Client: The target is a VbhA family antitoxin from Rhodanobacteraceae, possibly one domain of it: MRNEAEQEHLRRAFHSANSIVALEGWVPTSDALAIQERVIRGELTHDEAVAAHIEAARIAHEKRKTAD

The starting design is a 77-residue minibinder: MKEKDKKAFFIIIEALKSDDPKIDKELDGLYKEAKEENDDAMVDIVEQARKYRKTGDEEYKEAVLNLLAIFAAKLQE

The two are predicted to dock like this:
């Protein structure tokens, strides 16, 4: 768990990172923002968030293959 | 951000935008460096970027961008 100062620092870090990526035309989905928020609160480690995104890509890829 | 981290960030962003084989060489260097440093997050980012470049499938691009956000946020710790 993170205290309020740590949460604010990390929230600003994610805001900055999302803004840079937005220049490439990407807007975070609600699911992506939810994962970021869990990391900010200390509910997920950075490594757990990475794993969650990789798994989401794998599932989405499998759905794409079956939808073709 | 450190100069090394800015360079990594730039290489990964270019990997999503360009099919220039020069970028594949840059990714190979980044992958090797990440492996040597035990930077599992960067290894994962490069692997997803390579999948996107080979398939064109948007789910891998989404993974790269989400992982970059986590990477950038971690650099501020």
């Amino acid at each position: 768990m993170r205290n309020e100062a740590e949460q604010e620092h990390l929230r600003r870090a994610f805001h900055s990172a999302n803004s840079i990526v937005a220049l490439e035309g990407w807007v975070p989905t609600s699911d992506a923002l939810a994962i970021q928020e869990r990391v900010i609160r200390g509910e997920l480690t950075h490594d757990e968030a990475v794993a969650a995104h990789i798994e989401a890509a794998r599932i989405a890829h499998e759905k794409r293959k079956t939808a073709d | 951000m450190k100069e090394k981290d800015k360079k990594a960030f730039f290489i990964i962003i270019e990997a999503l935008k360009s099919d220039d084989p020069k970028i594949d060489k840059e990714l190979d260097g980044l992958y090797k460096e990440a492996k040597e440093e035990n930077d599992d997050a960067m290894v994962d980012i490069v692997e997803q970027a390579r999948k996107y470049r080979k398939t064109g499938d948007e789910e891998y691009k989404e993974a790269v961008l989400n992982l970059l956000a986590i990477f950038a946020a971690k650099l501020q710790e």

How does it sit?

Consultant: Every structure and outcome here is computed, and none comes from measurement. The binder's fourth helix does most of the work. Its Leu67 and Ile70 cover a largely hydrophobic patch including target Phe14, Val50 and Ile54, while its Leu65 meets target Val21 and Trp26. Binder Lys17 and Glu59 form salt bridges with target Glu24 and Arg64, respectively. Each step is compared with the template, meaning the best design so far.

Client: Step 1 makes the binder substitutions Ala63Leu and Ala73Ser. Ala63 only grazes target His53 and Ala57, while Ala73 rests on target Ala13 and Phe14. What happens?

Consultant: Predicted affinity rises, and both enter the template. Leu63 now lies against target His53 and Ala57, while Ser73 keeps target Phe14 and hydrogen-bonds to His46. Filling a gap and pairing a polar group could each help, but their effects cannot be separated.

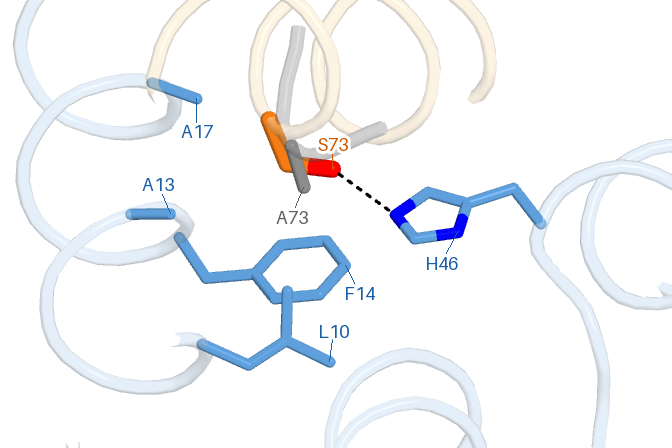
Ala73Ser near target Phe14 and His46, with the old side chain gray, the new one orange and target residues blue. Only one of the repeated predictions is pictured each time, with dashes for its possible hydrogen bonds; the text follows the consensus of the predictions, so the two can differ.

Client: Step 2 tries Glu62Asp and Leu63Tyr. Glu62 just reaches target Trp26 and Thr29, and Leu63 sits on target His53 and Ala57.

Consultant: The pair is predicted to weaken binding greatly, so the template stands. Asp62 remains marginal, and Tyr63 keeps target Ala57 but loses His53. A rigid ring may fit this spot less well than leucine, though the shortened acid could share the blame.

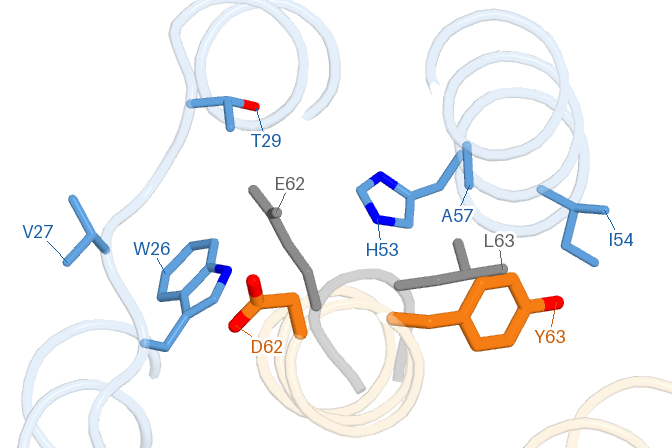
Leu63Tyr and Glu62Asp, with target Trp26, Thr29, His53 and Ala57.

Client: Step 3 is Glu77Gln alone, at the binder's tail, where glutamate touches target Leu10.

Consultant: This is predicted to improve binding and is carried forward. Gln77 touches the same leucine, so the contacts do not explain the gain. Possibly a neutral amide is easier than a charge to place beside a hydrophobic side chain.

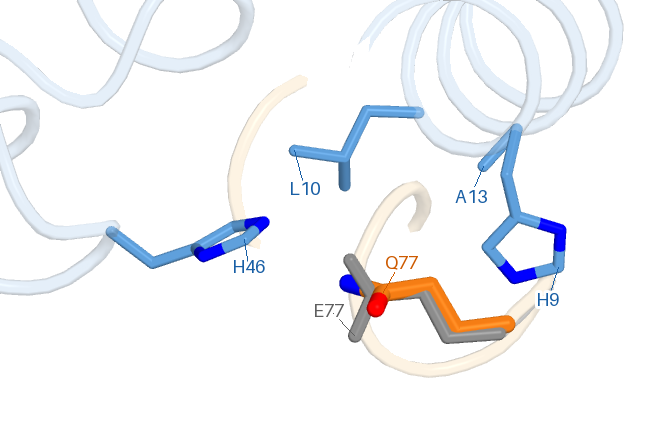
Glu77Gln beside target His9, Leu10 and Ala13.

Client: Step 4 combines Phe9Tyr and Leu65Tyr. Phe9 lies on target Ile20 and Val21, and Leu65 on target Val21 and Trp26.

Consultant: Predicted affinity hardly moves, and neither is adopted. Both tyrosines retain the old partners, and Tyr65 also reaches target Glu24. These sites appear to have room for the extra atoms without rewarding them.

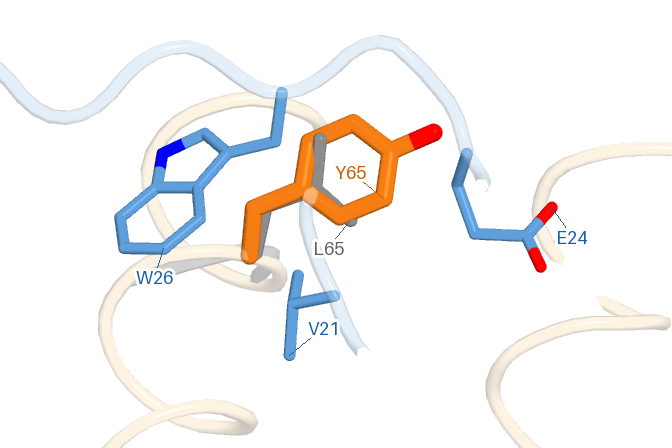
Leu65Tyr among target Val21, Glu24 and Trp26.

Client: What about step 5, Ile13Val with Leu67Phe? Ile13 touches target Glu24, and Leu67 spans target Val50, His53 and Ile54.

Consultant: It is far inferior by the score and is dropped. Val13 still meets target Glu24, but Phe67 holds only target Val50. That suggests the flat ring cannot follow the helix surface as leucine does, although neither substitution is tried alone.

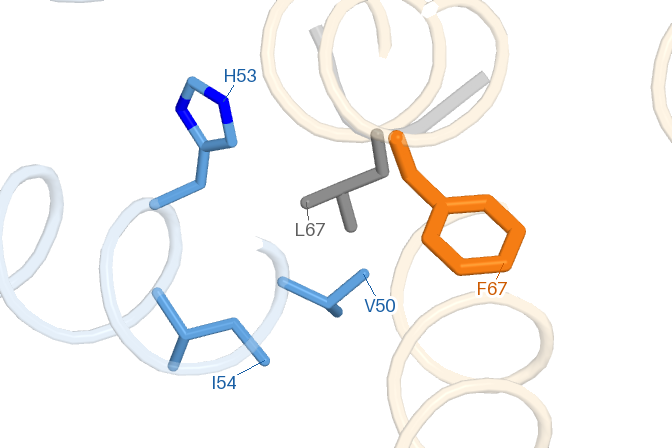
Leu67Phe facing target Val50, His53 and Ile54.

Client: Step 6 brings Lys17Glu and Ile70Leu. Lys17 has its salt bridge to target Glu24, and Ile70 contacts target Phe14, His46, Ala49 and Val50.

Consultant: Predicted affinity falls, so the template stays. Glu17 puts a negative charge near target Glu24, and Leu70 loses target His46. Repulsion in place of attraction is a plausible cause, and the altered branching may add to it.

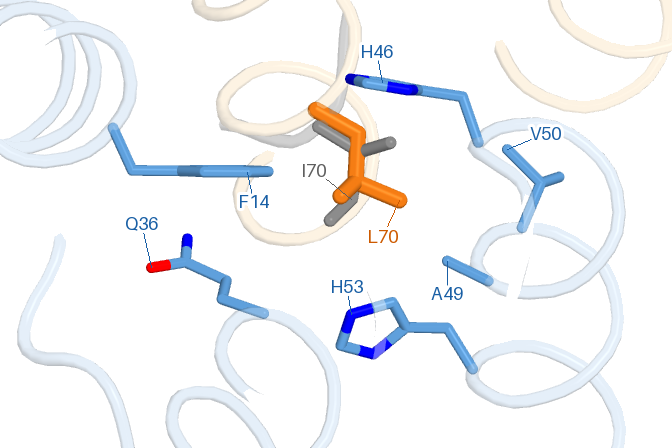
Ile70Leu with target Phe14, His46, Ala49 and Val50.

Client: Step 7 makes Glu59Asp and Leu65Val. Glu59 pairs with target Arg64, while Leu65 rests on target Val21 and Trp26.

Consultant: Together they are predicted to impair binding severely, and neither is kept. Asp59 preserves the salt bridge, but Val65 loses target Val21, and binder Asn66 loses its hydrogen bond to target Trp26. Valine may be too short here, and it also favors helices less than leucine.

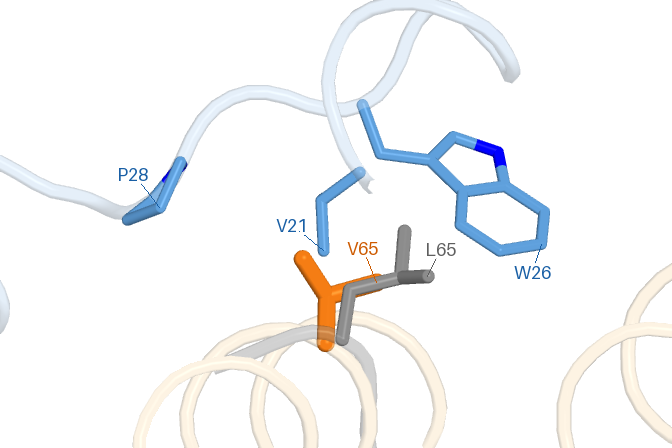
Leu65Val near target Val21, Trp26 and Pro28.

Client: Step 8 pairs Glu59Trp with Ser73Leu. Glu59 bridges to target Arg64, and Ser73 touches target Phe14 and bonds to His46.

Consultant: Predicted affinity falls sharply, leaving the template as it is. Trp59 spreads over target Ala60, His61 and Arg64, and Leu73 over target Leu10, Ala13 and Phe14. However, the salt bridge and serine's hydrogen bond disappear, and binder Ile70 loses target Phe14 and Val50. The added bulk seems to disturb the central packing.

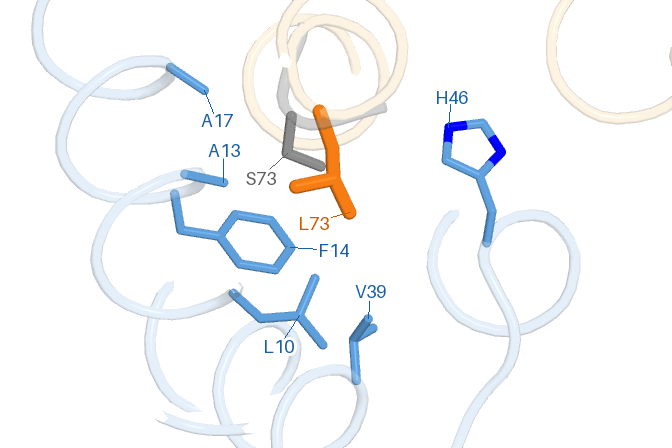
Ser73Leu beside target Leu10, Ala13, Phe14 and His46.

Client: Step 9 is Ala41Lys and Asn66Glu. Ala41, in the third helix, touches target Val50. Asn66 bonds to target Trp26 and leans on His53.

Consultant: This is predicted to be very harmful and is set aside. Lys41 gains a salt bridge to target Asp47, and Glu66 hydrogen-bonds to target His53 instead of Trp26. Those contacts do not readily explain the loss. One possibility is that they fail to repay the cost of stripping water from the new charges.

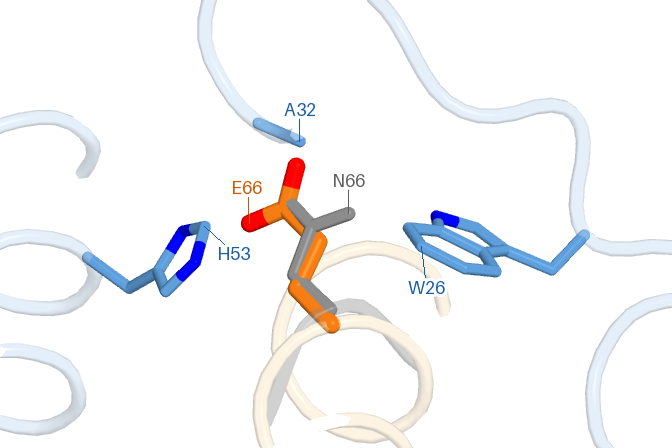
Asn66Glu with target Trp26, Ala32 and His53.

Client: Step 10 makes Gln77Ala, replacing the glutamine that lies against target Leu10.

Consultant: The variant is inferior by the score, so glutamine stays. Ala77 loses target Leu10 and only brushes His9 and Ala13. Taken with step 3, this suggests the position prefers reach without a negative charge.

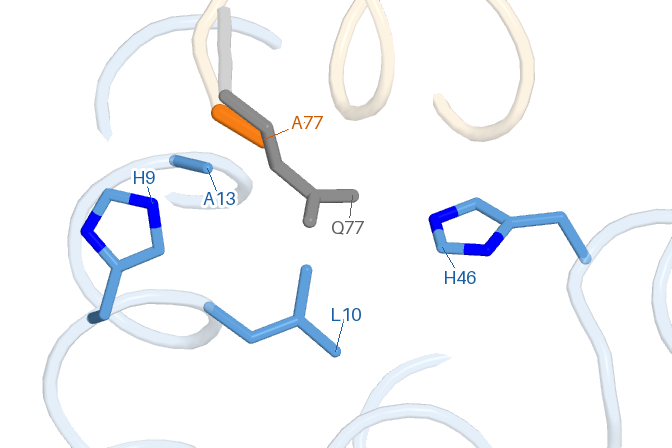
Gln77Ala near target His9, Leu10 and Ala13.

Client: Step 11 introduces Leu63Lys and Ala72Asp. In this template, Leu63 covers target His53, Ile54 and Ala57, and Ala72 faces target Ala17.

Consultant: The pair is predicted to weaken binding drastically and is discarded. No reliable bound arrangement emerges, so new contacts cannot be described. Both substitutions put charges against largely nonpolar surface, which is probably costly.

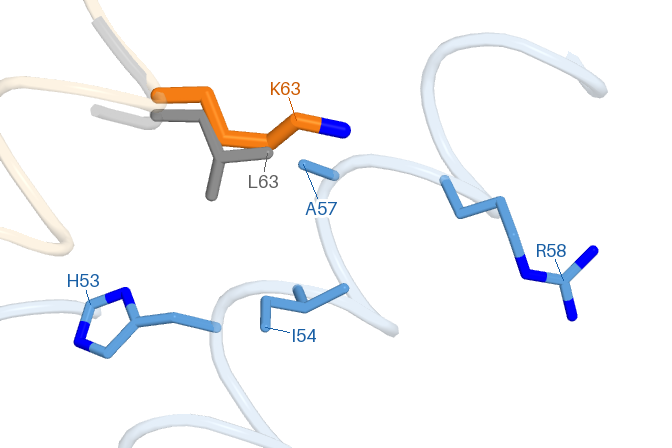
Leu63Lys with target His53, Ile54, Ala57 and Arg58.

Client: How does step 12 fare, with Ala41Trp and Ile70Tyr? Ala41 meets target Val50, and Ile70 sits among target Phe14, His46, Ala49 and Val50.

Consultant: By the score it is far inferior, and the template holds. Trp41 adds target His46. Tyr70 hydrogen-bonds to target His53 but gives up Val50, and binder Asn66 loses its bond to target Trp26. Two large rings may crowd the same patch.

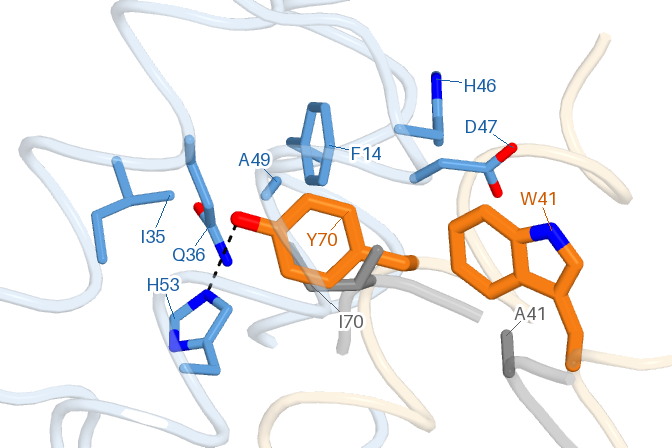
Ile70Tyr and Ala41Trp around target Phe14, His46, Ala49 and His53.

Client: Step 13 takes Phe9Tyr by itself, where phenylalanine contacts target Ile20 and Val21.

Consultant: It is predicted to be harmless but brings no gain, so the template is unchanged. Tyr9 keeps both partners, suggesting that the ring does the packing and the hydroxyl matters little.

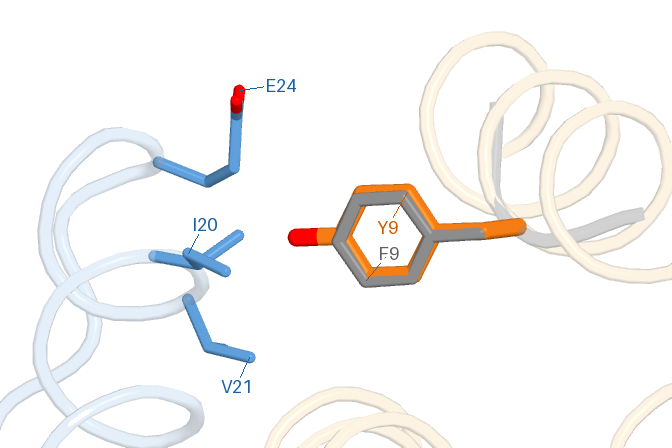
Phe9Tyr beside target Ile20, Val21 and Glu24.

Client: Step 14 combines Ala41Ile and Gln76Leu. Ala41 touches target Val50, and Gln76 lies along target Ala13, Ser16 and Ala17.

Consultant: These are predicted to strengthen binding, and both join the template. Ile41 reaches target His46 and Asp47 as well as Val50, while Leu76 keeps glutamine's partners. Isoleucine may fill spare room, and leucine may better suit the target's alanine methyl groups, but neither can be credited alone.

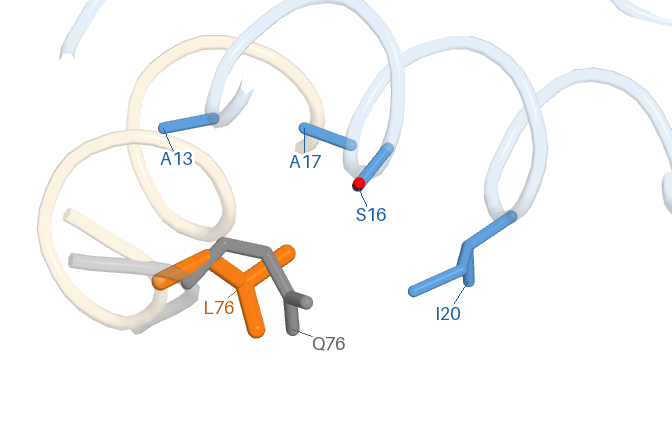
Gln76Leu along target Ala13, Ser16, Ala17 and Ile20.

Client: Step 15 tries Leu65Tyr on its own. The leucine still rests on target Val21 and Trp26.

Consultant: Predicted affinity is about level, and leucine remains. Tyr65 adds target Glu24, while target Trp26 exchanges its hydrogen bond with binder Asn66 for one with binder Glu62. The gains and losses may cancel.

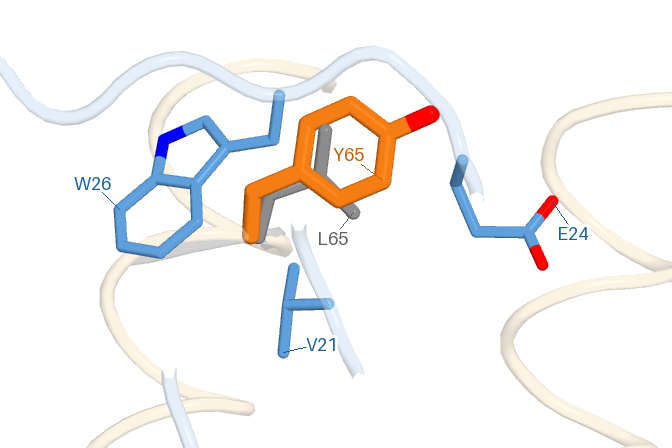
Leu65Tyr facing target Val21, Glu24 and Trp26.

Client: Step 16 puts Phe9Tyr with Ala72Leu. Phe9 contacts target Ile20 and Val21, and Ala72 contacts target Ala17.

Consultant: The combination is predicted to be helpful and becomes the template. Leu72 extends across target Ala17 and Ile20, while Tyr9 retains only target Ile20. Since Phe9Tyr alone is neutral on an earlier template, leucine's added hydrophobic contact is the likelier cause.

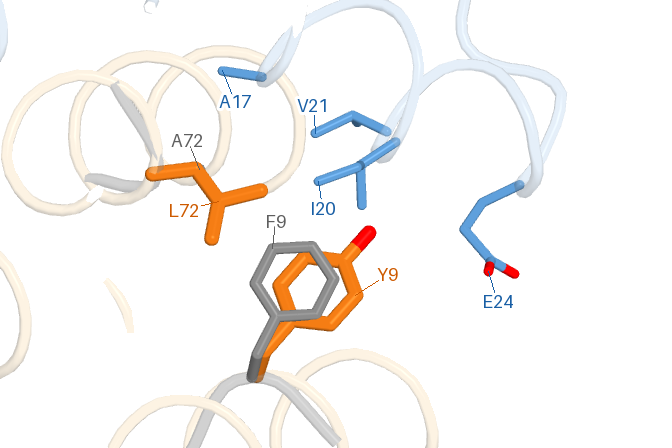
Phe9Tyr and Ala72Leu with target Ala17, Ile20, Val21 and Glu24.

Client: Which design is best overall?

Consultant: The one from step 16, which is far superior to the start by the score and has a confidently predicted interface. It carries Phe9Tyr, Ala41Ile, Ala63Leu, Ala72Leu, Ala73Ser, Gln76Leu and Glu77Gln.

Its sequence is: MKEKDKKAYFIIIEALKSDDPKIDKELDGLYKEAKEENDDIMVDIVEQARKYRKTGDEEYKELVLNLLAIFLSKLLQ

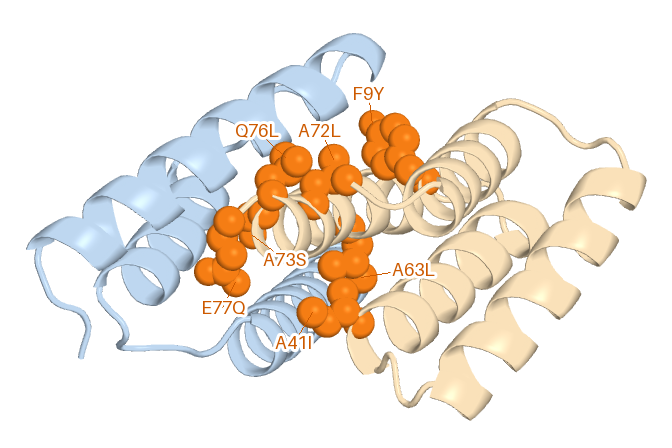
The whole final complex, with the target pale blue, the binder pale orange and side chains that differ from the start as orange spheres.

Client: So what does this target want from a binder?

Consultant: The predictions favor a helix lined with medium-sized aliphatic side chains. Binder Leu63, Leu67 and Ile70, supported by Ile41, cover target Phe14 and the stretch from His46 to Ala57. Binder Leu72 and Leu76 cover the target surface from Ala13 to Ile20. Binder position 65, over target Val21 and Trp26, accepts leucine or tyrosine, and position 9 accepts phenylalanine or tyrosine.

Around that core, the favored designs keep matched polar partners: binder Ser73 with target His46, binder Asn66 with target Trp26, and binder Lys17 and Glu59 with target Glu24 and Arg64. At binder position 77, beside target Leu10, glutamine is preferred to glutamate or alanine.

The warnings are less certain, because they come from paired substitutions. On the binder, the predictions argue against aromatic rings at 63, 67 and 70, bulk at 59 and 73, a shorter side chain at 65, new charges at 41, 63, 66 and 72, and an acid at 17 facing target Glu24.